The target was the invertase inhibitor from Dioscorea, and the binder was a small designed protein.

Target sequence: MNPFLIIFSITFLLFSNIHYCSSETSSEKLDIVSDTCKRCADGDPNVSFNLCNNSLSSVPKSHKSDLRGLALISLKLSIKNATHVKSQVKKLLKATPANDTYMRSCLESCEELYSDAISALRDSVKAIKAKRFDDAITYLSSVVDDPQTCEDGFSEGGIVSPLEKEDDNFFGLSAISLSISSMLAKKILF

Starting binder, our first template: MKEIKFSDKSWKRYQKVRRNLESLREFIKKSKKKGSKKNAEKAFKRFQKISNIIERRAKLREEKEK

The two are predicted to dock like this:
Amino acid sequence: MNPFLIIFSITFLLFSNIHYCSSETSSEKLDIVSDTCKRCADGDPNVSFNLCNNSLSSVPKSHKSDLRGLALISLKLSIKNATHVKSQVKKLLKATPANDTYMRSCLESCEELYSDAISALRDSVKAIKAKRFDDAITYLSSVVDDPQTCEDGFSEGGIVSPLEKEDDNFFGLSAISLSISSMLAKKILF
Amino acid sequence: MKEIKFSDKSWKRYQKVRRNLESLREFIKKSKKKGSKKNAEKAFKRFQKISNIIERRAKLREEKEK
């Protein structure tokens, strides 16, 4: 039994809403971005439909892409975001006193996590281009855990995280990349 | 047996990372394809770095409590 499948199943149940509030986008419009984002959000509680739809649509060619193209676009967005967060971590390190050893240790760990995330995302781009979708999923599984690993350091030390918004946003984007890559892997089987 | 004391959150994340490391080690050991082995070794190194971060943080937290 694959523990990754068990974890996804458990988290899916926590976000069901009986209350339907959003107006449906026209079901008569054929839009690969909206359709992909709906399928990702329905199948993965870690994916926000609005974040998926808005972020992919910010790249106009996304609407003319296939599923593999959307995976690549989402990976490039994730790389851009991780690069921004890493830059923020470096600024915070420069501003943190040398004797604040616990805060500095947390920030150094976060920088290491985001550096490795960028490398893994770049390898995921190569894997998706080569249609090695299982490799991409493996790399991305380490990436999506990085923002919470960064946050856990601050919360366990009883200190306020200076990166909460950055970590939350990167988690959202990387979860989209993982979800689309997982859809690609399933289309190969069966 | 390890001397490292983990919080409940860190323990759960550590266990997930260690399971991924074990799975990748087994795949690398059995793999005959050079490309697949190289790709799995990259992933292994990334999970090992995460494992090291969690261990290092747990040790630092333990020292702070003293």

Every structure and every outcome here was computed, not measured, so each verdict is a model's opinion and not an assay result.

### Serine 7 and arginine 61

The first variant carried two mutations, serine 7 to threonine and arginine 61 to glutamate. In the template, Ser7, in the loop before helix 1, hydrogen-bonded to the target's Glu156. Arg61, on helix 2, lay against the same glutamate.

Together, the mutations seemed to diminish predicted affinity, and the template stayed as it was. The model did not place either new side chain with confidence, so there were no new contacts to read. One likely factor is charge: Glu61 would bring a negative group towards a negative Glu156.

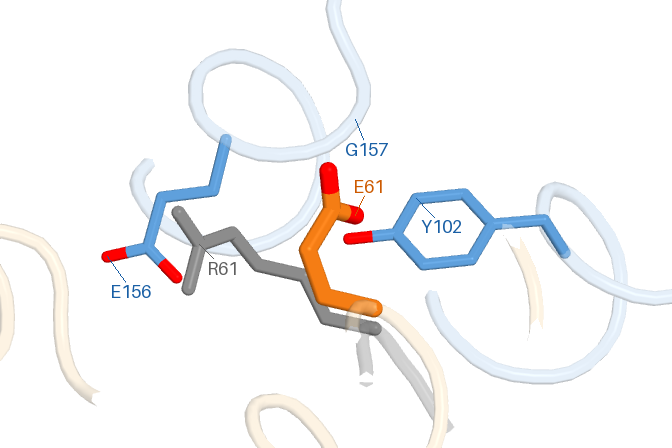
Close-up of arginine 61 to glutamate, with the old side chain in gray, the new one in orange, and target residues Tyr102, Glu156 and Gly157 in blue. In every panel, a dashed line is a polar contact in that particular model; the text goes by what most predictions agree on, which may be fewer bonds.

### Asparagine 39 and isoleucine 54

Next came asparagine 39 to phenylalanine with isoleucine 54 to proline, both on helix 2. Asn39 hydrogen-bonded to the target's Asp135 and Tyr139. Ile54 had only a faint contact with Thr149.

What happened to predicted binding was that it went down, and by a large margin. The template was kept. Neither new residue was placed reliably. Proline within a helix usually disrupts it, and phenylalanine cannot replace the hydrogen bonds of asparagine; either could have contributed, and this pair cannot separate them.

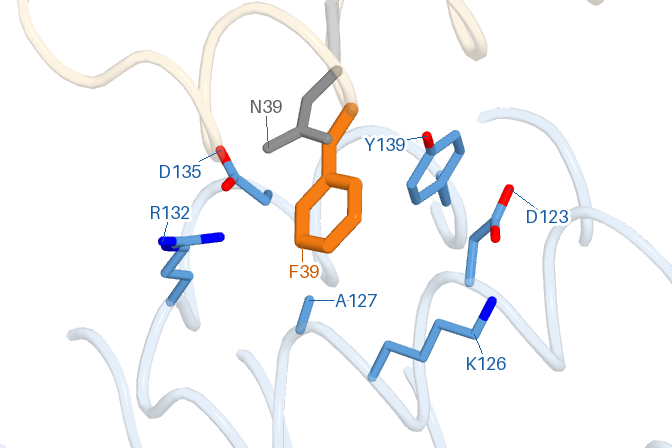
Close-up of asparagine 39 to phenylalanine, with target residues Asp123, Lys126, Ala127, Arg132, Asp135 and Tyr139.

### Lysine 42

This variant had a single mutation, lysine 42 to arginine. Lys42, on helix 2, formed a salt bridge with the target's Asp123, and arginine would keep the positive charge.

Model output for lysine 42 to arginine: impaired binding to the target. The template did not change. The arginine had no dependable position, so the contacts don't explain the loss. Since the charge was conserved, the larger size of arginine is one possible reason.

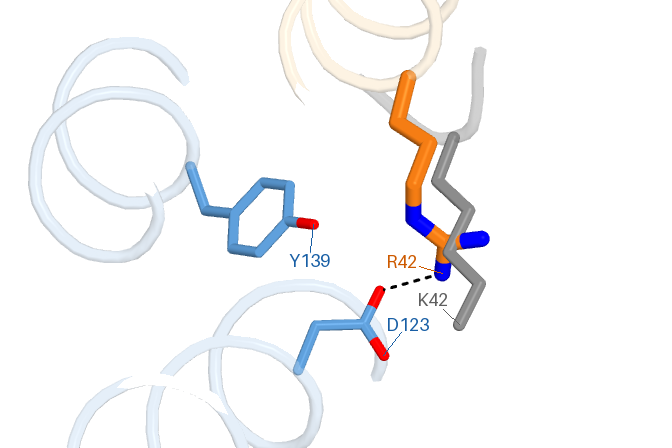
Close-up of lysine 42 to arginine, with target residues Asp123 and Tyr139.

### Asparagine 39 again

Here asparagine 39 was changed to arginine, alone. The template's Asn39 still had its hydrogen bonds to Asp135 and Tyr139.

Relative to the template, this mutation made the design a better predicted binder of the target, and it was carried forward. Arg39 formed a salt bridge with Asp135, though it also sat against the target's Arg132, a like charge. Elsewhere, Lys9 gained a salt bridge with Asp152, and Arg46 gained one with Asp116. The new attraction to Asp135 probably outweighed the repulsion from Arg132.

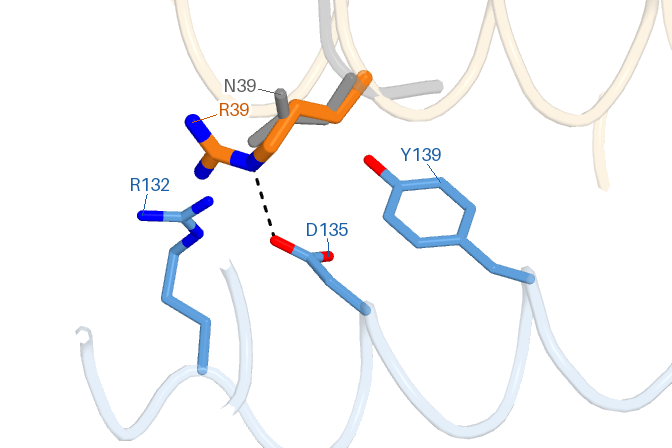
Close-up of asparagine 39 to arginine, with target residues Arg132, Asp135 and Tyr139.

### Leucine 24, isoleucines 53 and 54, arginine 57

Four mutations arrived together: leucine 24 to glutamine, isoleucine 53 to alanine, isoleucine 54 to leucine and arginine 57 to proline. Leu24, on helix 1, lightly met Thr138. On helix 2, Ile53 rested on Glu112 and Leu113, Ile54 grazed Thr149, and the Arg57 side chain hydrogen-bonded to the backbone of Thr149 and lay on Gly153.

The computed effect on binding was strongly negative, and the template stayed. None of the four was placed with confidence. A helix-breaking proline is an obvious suspect, but the shared result convicts no single mutation.

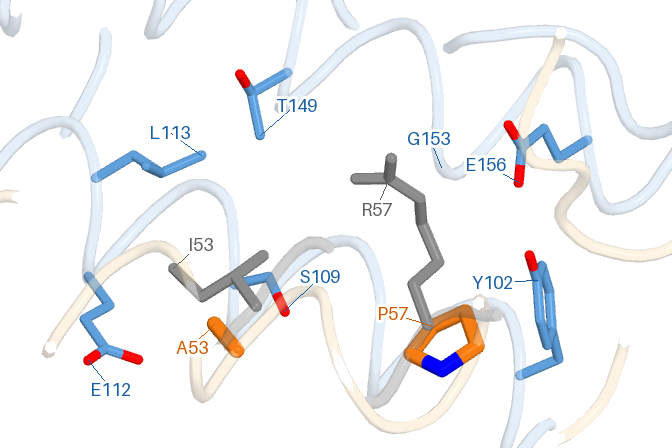
Close-up of arginine 57 to proline and isoleucine 53 to alanine, the variant laid onto the earlier design's pose, with target residues Tyr102, Ser109, Glu112, Leu113, Thr149, Gly153 and Glu156.

### Alanine 43 and arginine 61

Alanine 43 to threonine was paired with arginine 61 to glutamate. Ala43, on helix 2, touched the target's Tyr139, and Arg61 again neighbored Glu156.

The pair seemed to diminish predicted affinity severely, so the template held. This time there were contacts to inspect. Thr43 met Thr138, and Glu61 hydrogen-bonded to Tyr102. Meanwhile Arg46 lost its contacts with Asp116, and Ile50 lost Ser142. The new hydrogen bond evidently did not compensate, perhaps because a positive charge near Glu156 had gone.

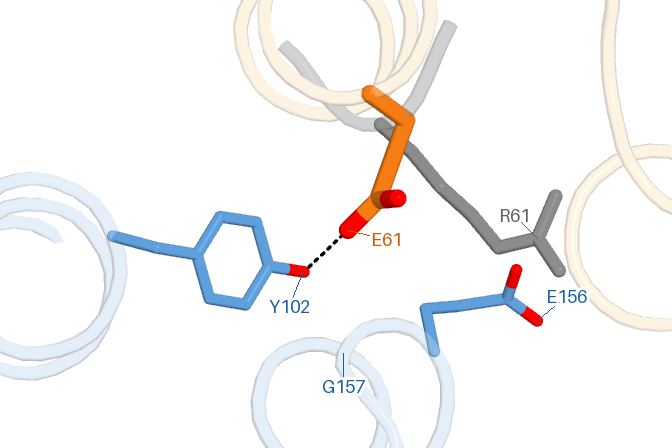
Close-up of arginine 61 to glutamate, with target residues Tyr102, Glu156 and Gly157.

### Phenylalanine 47 and arginine 56

The mutations were phenylalanine 47 to leucine and arginine 56 to aspartate, both on helix 2. Phe47 covered Ser141 and Ser142, while Arg56 formed a salt bridge with Glu112.

What happened to binding, by the model's reckoning, was that it went down. The template remained. Leu47 kept just a slight contact with Ser142, and Asp56 had no lasting partner. Arg46 also lost its salt bridge with Asp116. Swapping a positive for a negative charge beside Glu112 likely hurt, though the smaller Leu47 may have mattered too.

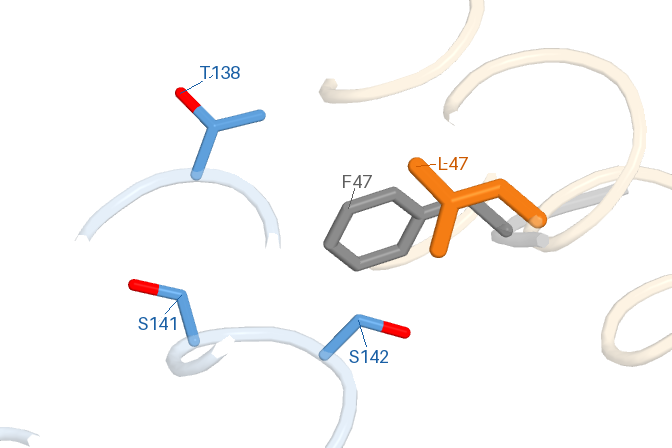
Close-up of phenylalanine 47 to leucine, with target residues Thr138, Ser141 and Ser142.

### Arginine 46

Arginine 46 to aspartate was tested by itself. This helix 2 arginine was busy: salt bridges with Asp116 and Asp123, a hydrogen bond to Ser119, and contact with Ala120.

Model output for arginine 46 to aspartate: binding to the target badly impaired. The template was unchanged, and the new side chain had no trustworthy position. With only one mutation, the effect belongs to this position. The likely reason is repulsion, since an aspartate here would face two more aspartates.

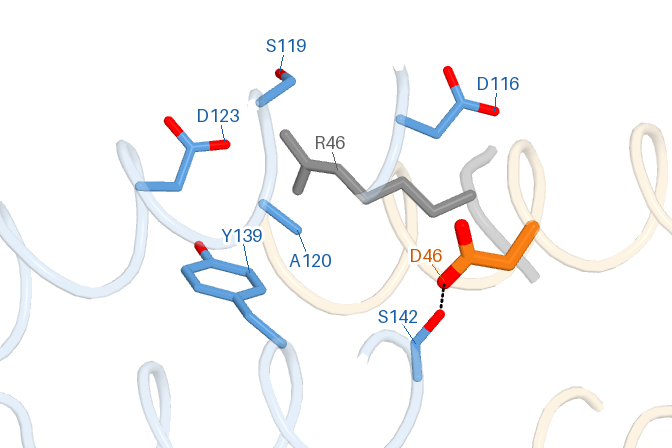
Close-up of arginine 46 to aspartate, with target residues Asp116, Ser119, Ala120, Asp123, Tyr139 and Ser142.

### Arginines 39 and 61

Arginine 39 to tyrosine came with arginine 61 to histidine. Arg39 held its salt bridge with Asp135 beside Arg132, and Arg61 touched Glu156.

Relative to the template, this variant was predicted to be a much poorer binder of the target. Nothing was carried forward. Neither replacement settled into a reliable position. Tyrosine has no positive charge to offer Asp135, which may explain part of the drop; histidine's share is unknown.

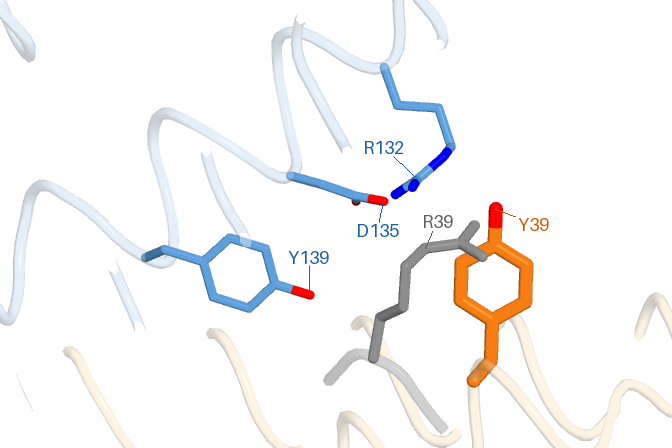
Close-up of arginine 39 to tyrosine, with target residues Arg132, Asp135 and Tyr139.

### Lysine 9 and arginine 13

We moved to helix 1, with lysine 9 to leucine and arginine 13 to glutamate. Lys9 formed a salt bridge with Asp152. Arg13 formed two, with Asp145 and Asp152, and lay across Gln148 and Thr149.

The predicted effect on binding was strongly negative, and the template stayed. Neither new side chain was placed with confidence. The pair removed two positive charges and added a negative one opposite acidic residues, a plausible cause.

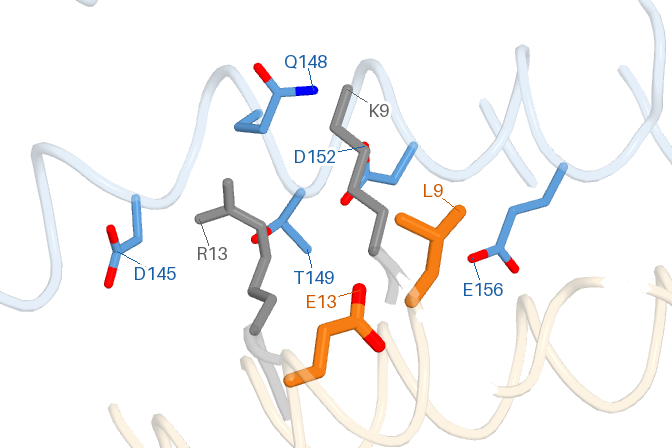
Close-up of arginine 13 to glutamate and lysine 9 to leucine, the variant laid onto the earlier design's pose, with target residues Asp145, Gln148, Thr149, Asp152 and Glu156.

### Arginine 57 and glutamate 62

Arginine 57 to glutamine was joined by glutamate 62 to asparagine. The Arg57 side chain hydrogen-bonded to the backbone of Thr149 and touched Gly153; Glu62 had no lasting target contact.

Together they seemed to enhance predicted affinity, and both entered the template. Gln57 kept the contacts of Arg57, and Asn62 remained without a partner. Lys16 now lay against Asp145, but Ser10 lost a hydrogen bond to Glu156 and Arg13 its salt bridge with Asp145. These contacts don't explain the gain.

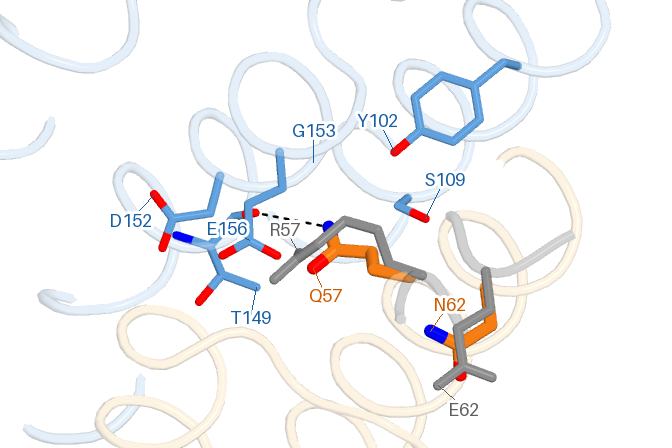
Close-up of arginine 57 to glutamine and glutamate 62 to asparagine, with target residues Tyr102, Ser109, Thr149, Asp152, Gly153 and Glu156.

### Alanine 43, phenylalanine 47, glutamine 57, arginine 61

Four helix 2 mutations followed: alanine 43 to glycine, phenylalanine 47 to methionine, glutamine 57 to glutamate and arginine 61 to glutamine. Ala43 touched Tyr139, Phe47 covered Ser141 and Ser142, Gln57 bonded to the Thr149 backbone, and Arg61 now formed a salt bridge with Glu156.

What happened to predicted binding was that it went down steeply. The template was retained. No replacement had a dependable position. Losing the positive charge opposite Glu156 may have contributed, but four changes cannot be untangled.

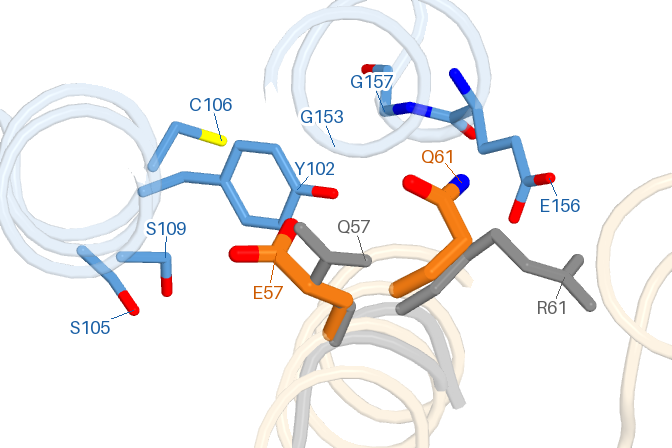
Close-up of glutamine 57 to glutamate and arginine 61 to glutamine, the variant laid onto the earlier design's pose, with target residues Tyr102, Ser105, Cys106, Ser109, Gly153, Glu156 and Gly157.

### Arginine 46 and isoleucine 50

This variant combined arginine 46 to histidine with isoleucine 50 to glutamine. Arg46 formed a salt bridge with Asp123, hydrogen-bonded to Ser119 and touched Ala120. Ile50, a turn further along, rested on Ser142.

Model output for the pair: greatly improved binding to the target. Both mutations joined the template. His46 hydrogen-bonded to Asp116 and Asp123, while the Gln50 side chain hydrogen-bonded to Asp146, Thr149 and the backbone of Ser142. The extra polar contacts probably helped, but the pair doesn't show which residue mattered more.

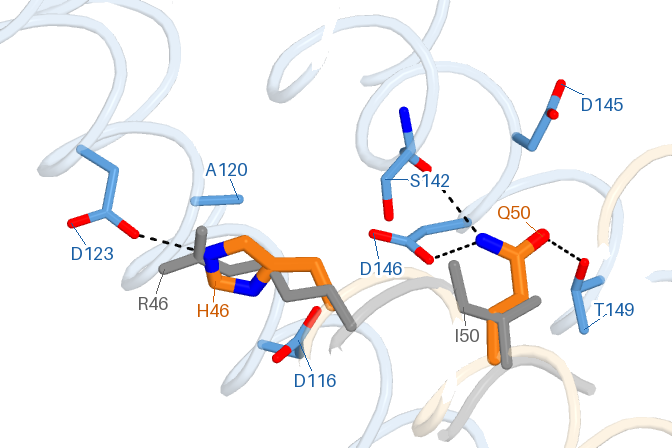
Close-up of arginine 46 to histidine and isoleucine 50 to glutamine, with target residues Asp116, Ala120, Asp123, Ser142, Asp145, Asp146 and Thr149.

### Lysine 9 alone

Lysine 9 to asparagine was a single mutation. Lys9 still had its salt bridge with Asp152.

Relative to the template, this made the design an equivalent predicted binder of the target, so the template kept its lysine. Asn9 lost the salt bridge and only brushed Glu156. Gln50 gained a hydrogen bond to Ser142 and lost the one to Thr149. The Lys9 salt bridge apparently contributed little.

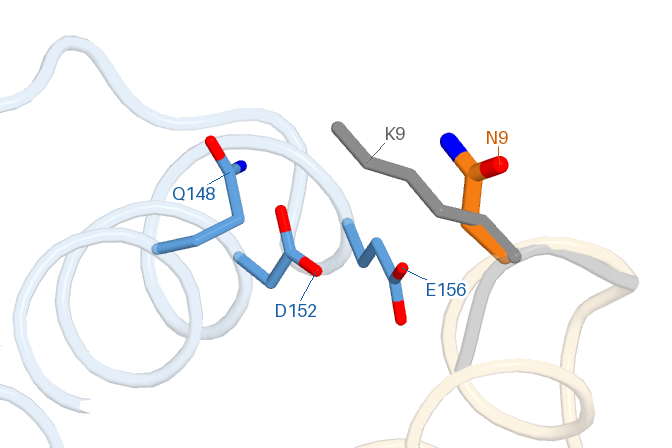
Close-up of lysine 9 to asparagine, with target residues Gln148, Asp152 and Glu156.

### Arginine 13 and glutamine 50

Arginine 13 to isoleucine was combined with glutamine 50 to tyrosine. Arg13 formed a salt bridge with Asp152 and lay on Gln148; Gln50 had its hydrogen bonds to Asp146, Thr149 and the Ser142 backbone.

The predicted effect on binding was strongly negative, and the template stood. The binder shifted on the target. Ile13 only skimmed Asp152, Tyr50 lay on Thr149, and Lys16 lost its salt bridge with Asp145. Isoleucine cannot replace the charge of arginine, and the bulk of tyrosine may have added to the trouble.

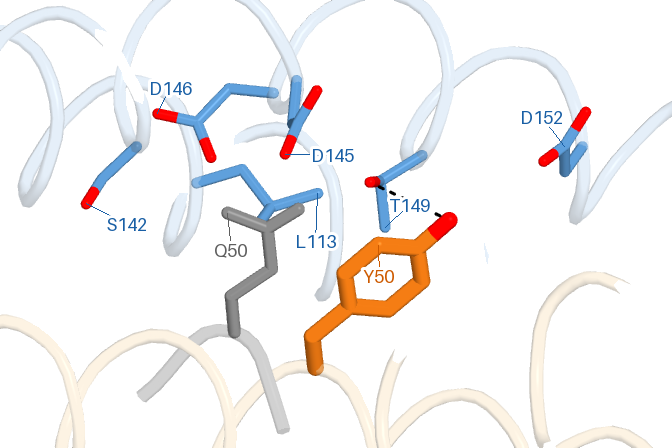
Close-up of glutamine 50 to tyrosine, with target residues Leu113, Ser142, Asp145, Asp146, Thr149 and Asp152.

### Serine 10, arginine 13, leucine 24, lysine 49

The mutations were serine 10 to aspartate, arginine 13 to phenylalanine, leucine 24 to alanine and lysine 49 to leucine. Ser10 was just within reach of Glu156, Arg13 kept its salt bridge with Asp152, Leu24 lightly met Thr138, and Lys49, on helix 2, lay on Asp116.

As a set, they seemed to diminish predicted affinity severely, leaving the template in place. None of the new side chains was confidently positioned. The set removed two positive charges and added a negative one against an acidic surface, which probably counted against it.

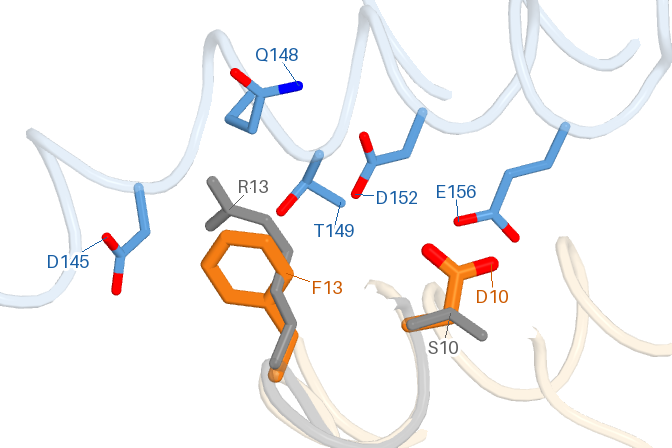
Close-up of arginine 13 to phenylalanine and serine 10 to aspartate, the variant laid onto the earlier design's pose, with target residues Asp145, Gln148, Thr149, Asp152 and Glu156.

### Serine 7, aspartate 8, alanine 43, glutamine 50

Four mutations again: serine 7 to glycine, aspartate 8 to proline, alanine 43 to glycine and glutamine 50 to isoleucine, the residue the starting design had there. Ser7 hydrogen-bonded to Glu156, Asp8 had no steady contact, Ala43 touched Tyr139, and Gln50 had its hydrogen bonds to Asp146, Thr149 and the Ser142 backbone.

What happened to predicted binding was that it went up, and all four were carried forward. Ile50 rested on Ser142 and Asp146. Gly7, Pro8 and Gly43 made only slight contacts. The Lys9 backbone now hydrogen-bonded to Glu156, and Arg13 gained Asp145 and a hydrogen bond to Gln148, while Lys9 lost its salt bridge with Asp152. The firmer hold of Arg13 may be part of the reason, but no single mutation can take the credit.

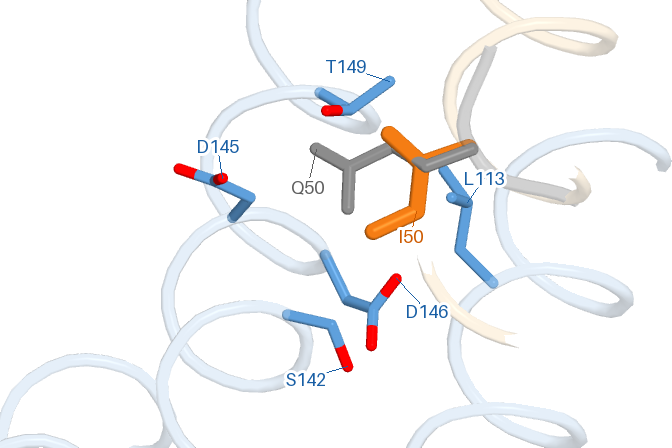
Close-up of glutamine 50 to isoleucine, with target residues Leu113, Ser142, Asp145, Asp146 and Thr149.

### The final design

That last variant was the overall best, predicted to bind far better than the starting design.

Final binder: MKEIKFGPKSWKRYQKVRRNLESLREFIKKSKKKGSKKRAEKGFKHFQKISNIIERQAKLRNEKEK

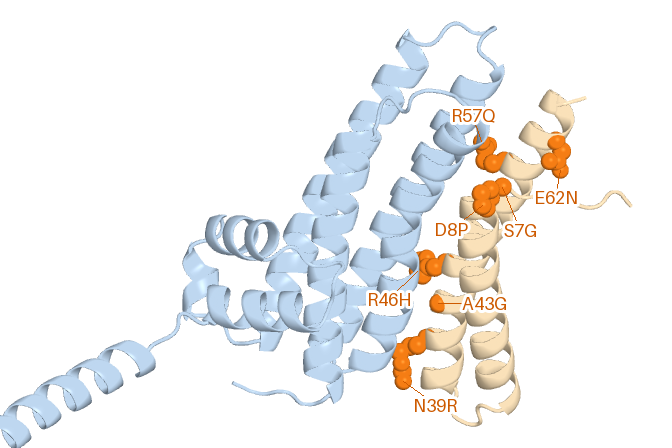
The whole final complex, with the target in pale blue, the binder in pale orange, and the side chains that differ from the start as orange spheres.

### What this target wants from a binder

This target presents an acidic surface, and the predictions favor answering it with positive or hydrogen-bonding side chains. Position 46 is the clearest case: aspartate alone was heavily penalized, while histidine, tested with a change at 50, came with a large gain. At 39, arginine alone helped by reaching Asp135; phenylalanine and tyrosine appeared only in losing combinations. At 42, keep lysine, because even arginine did worse.

Arg13 and Arg61 deserve similar care, with more doubt. Every replacement tried at either position lost, but always in company. Arg56, facing Glu112, looks worth keeping on the same terms. Lys9 is more forgiving, since asparagine changed little.

Between the charges, the predictions favor keeping Phe47 over Ser141 and Ser142, and Ile53 over Glu112 and Leu113, though their replacements were never tested alone. Position 50 accepted both glutamine and isoleucine in improved variants, whereas tyrosine appeared in a losing one. Glycine at 43 appeared in both a losing and a winning set, so it settles nothing by itself. Glutamine at 57 was accepted alongside asparagine at 62.

What to avoid, then, is negative charge facing the target's acidic residues, and proline in the middle of helix 2, where both variants that carried it fell sharply. Proline at position 8, at the start of helix 1, was part of an improved set.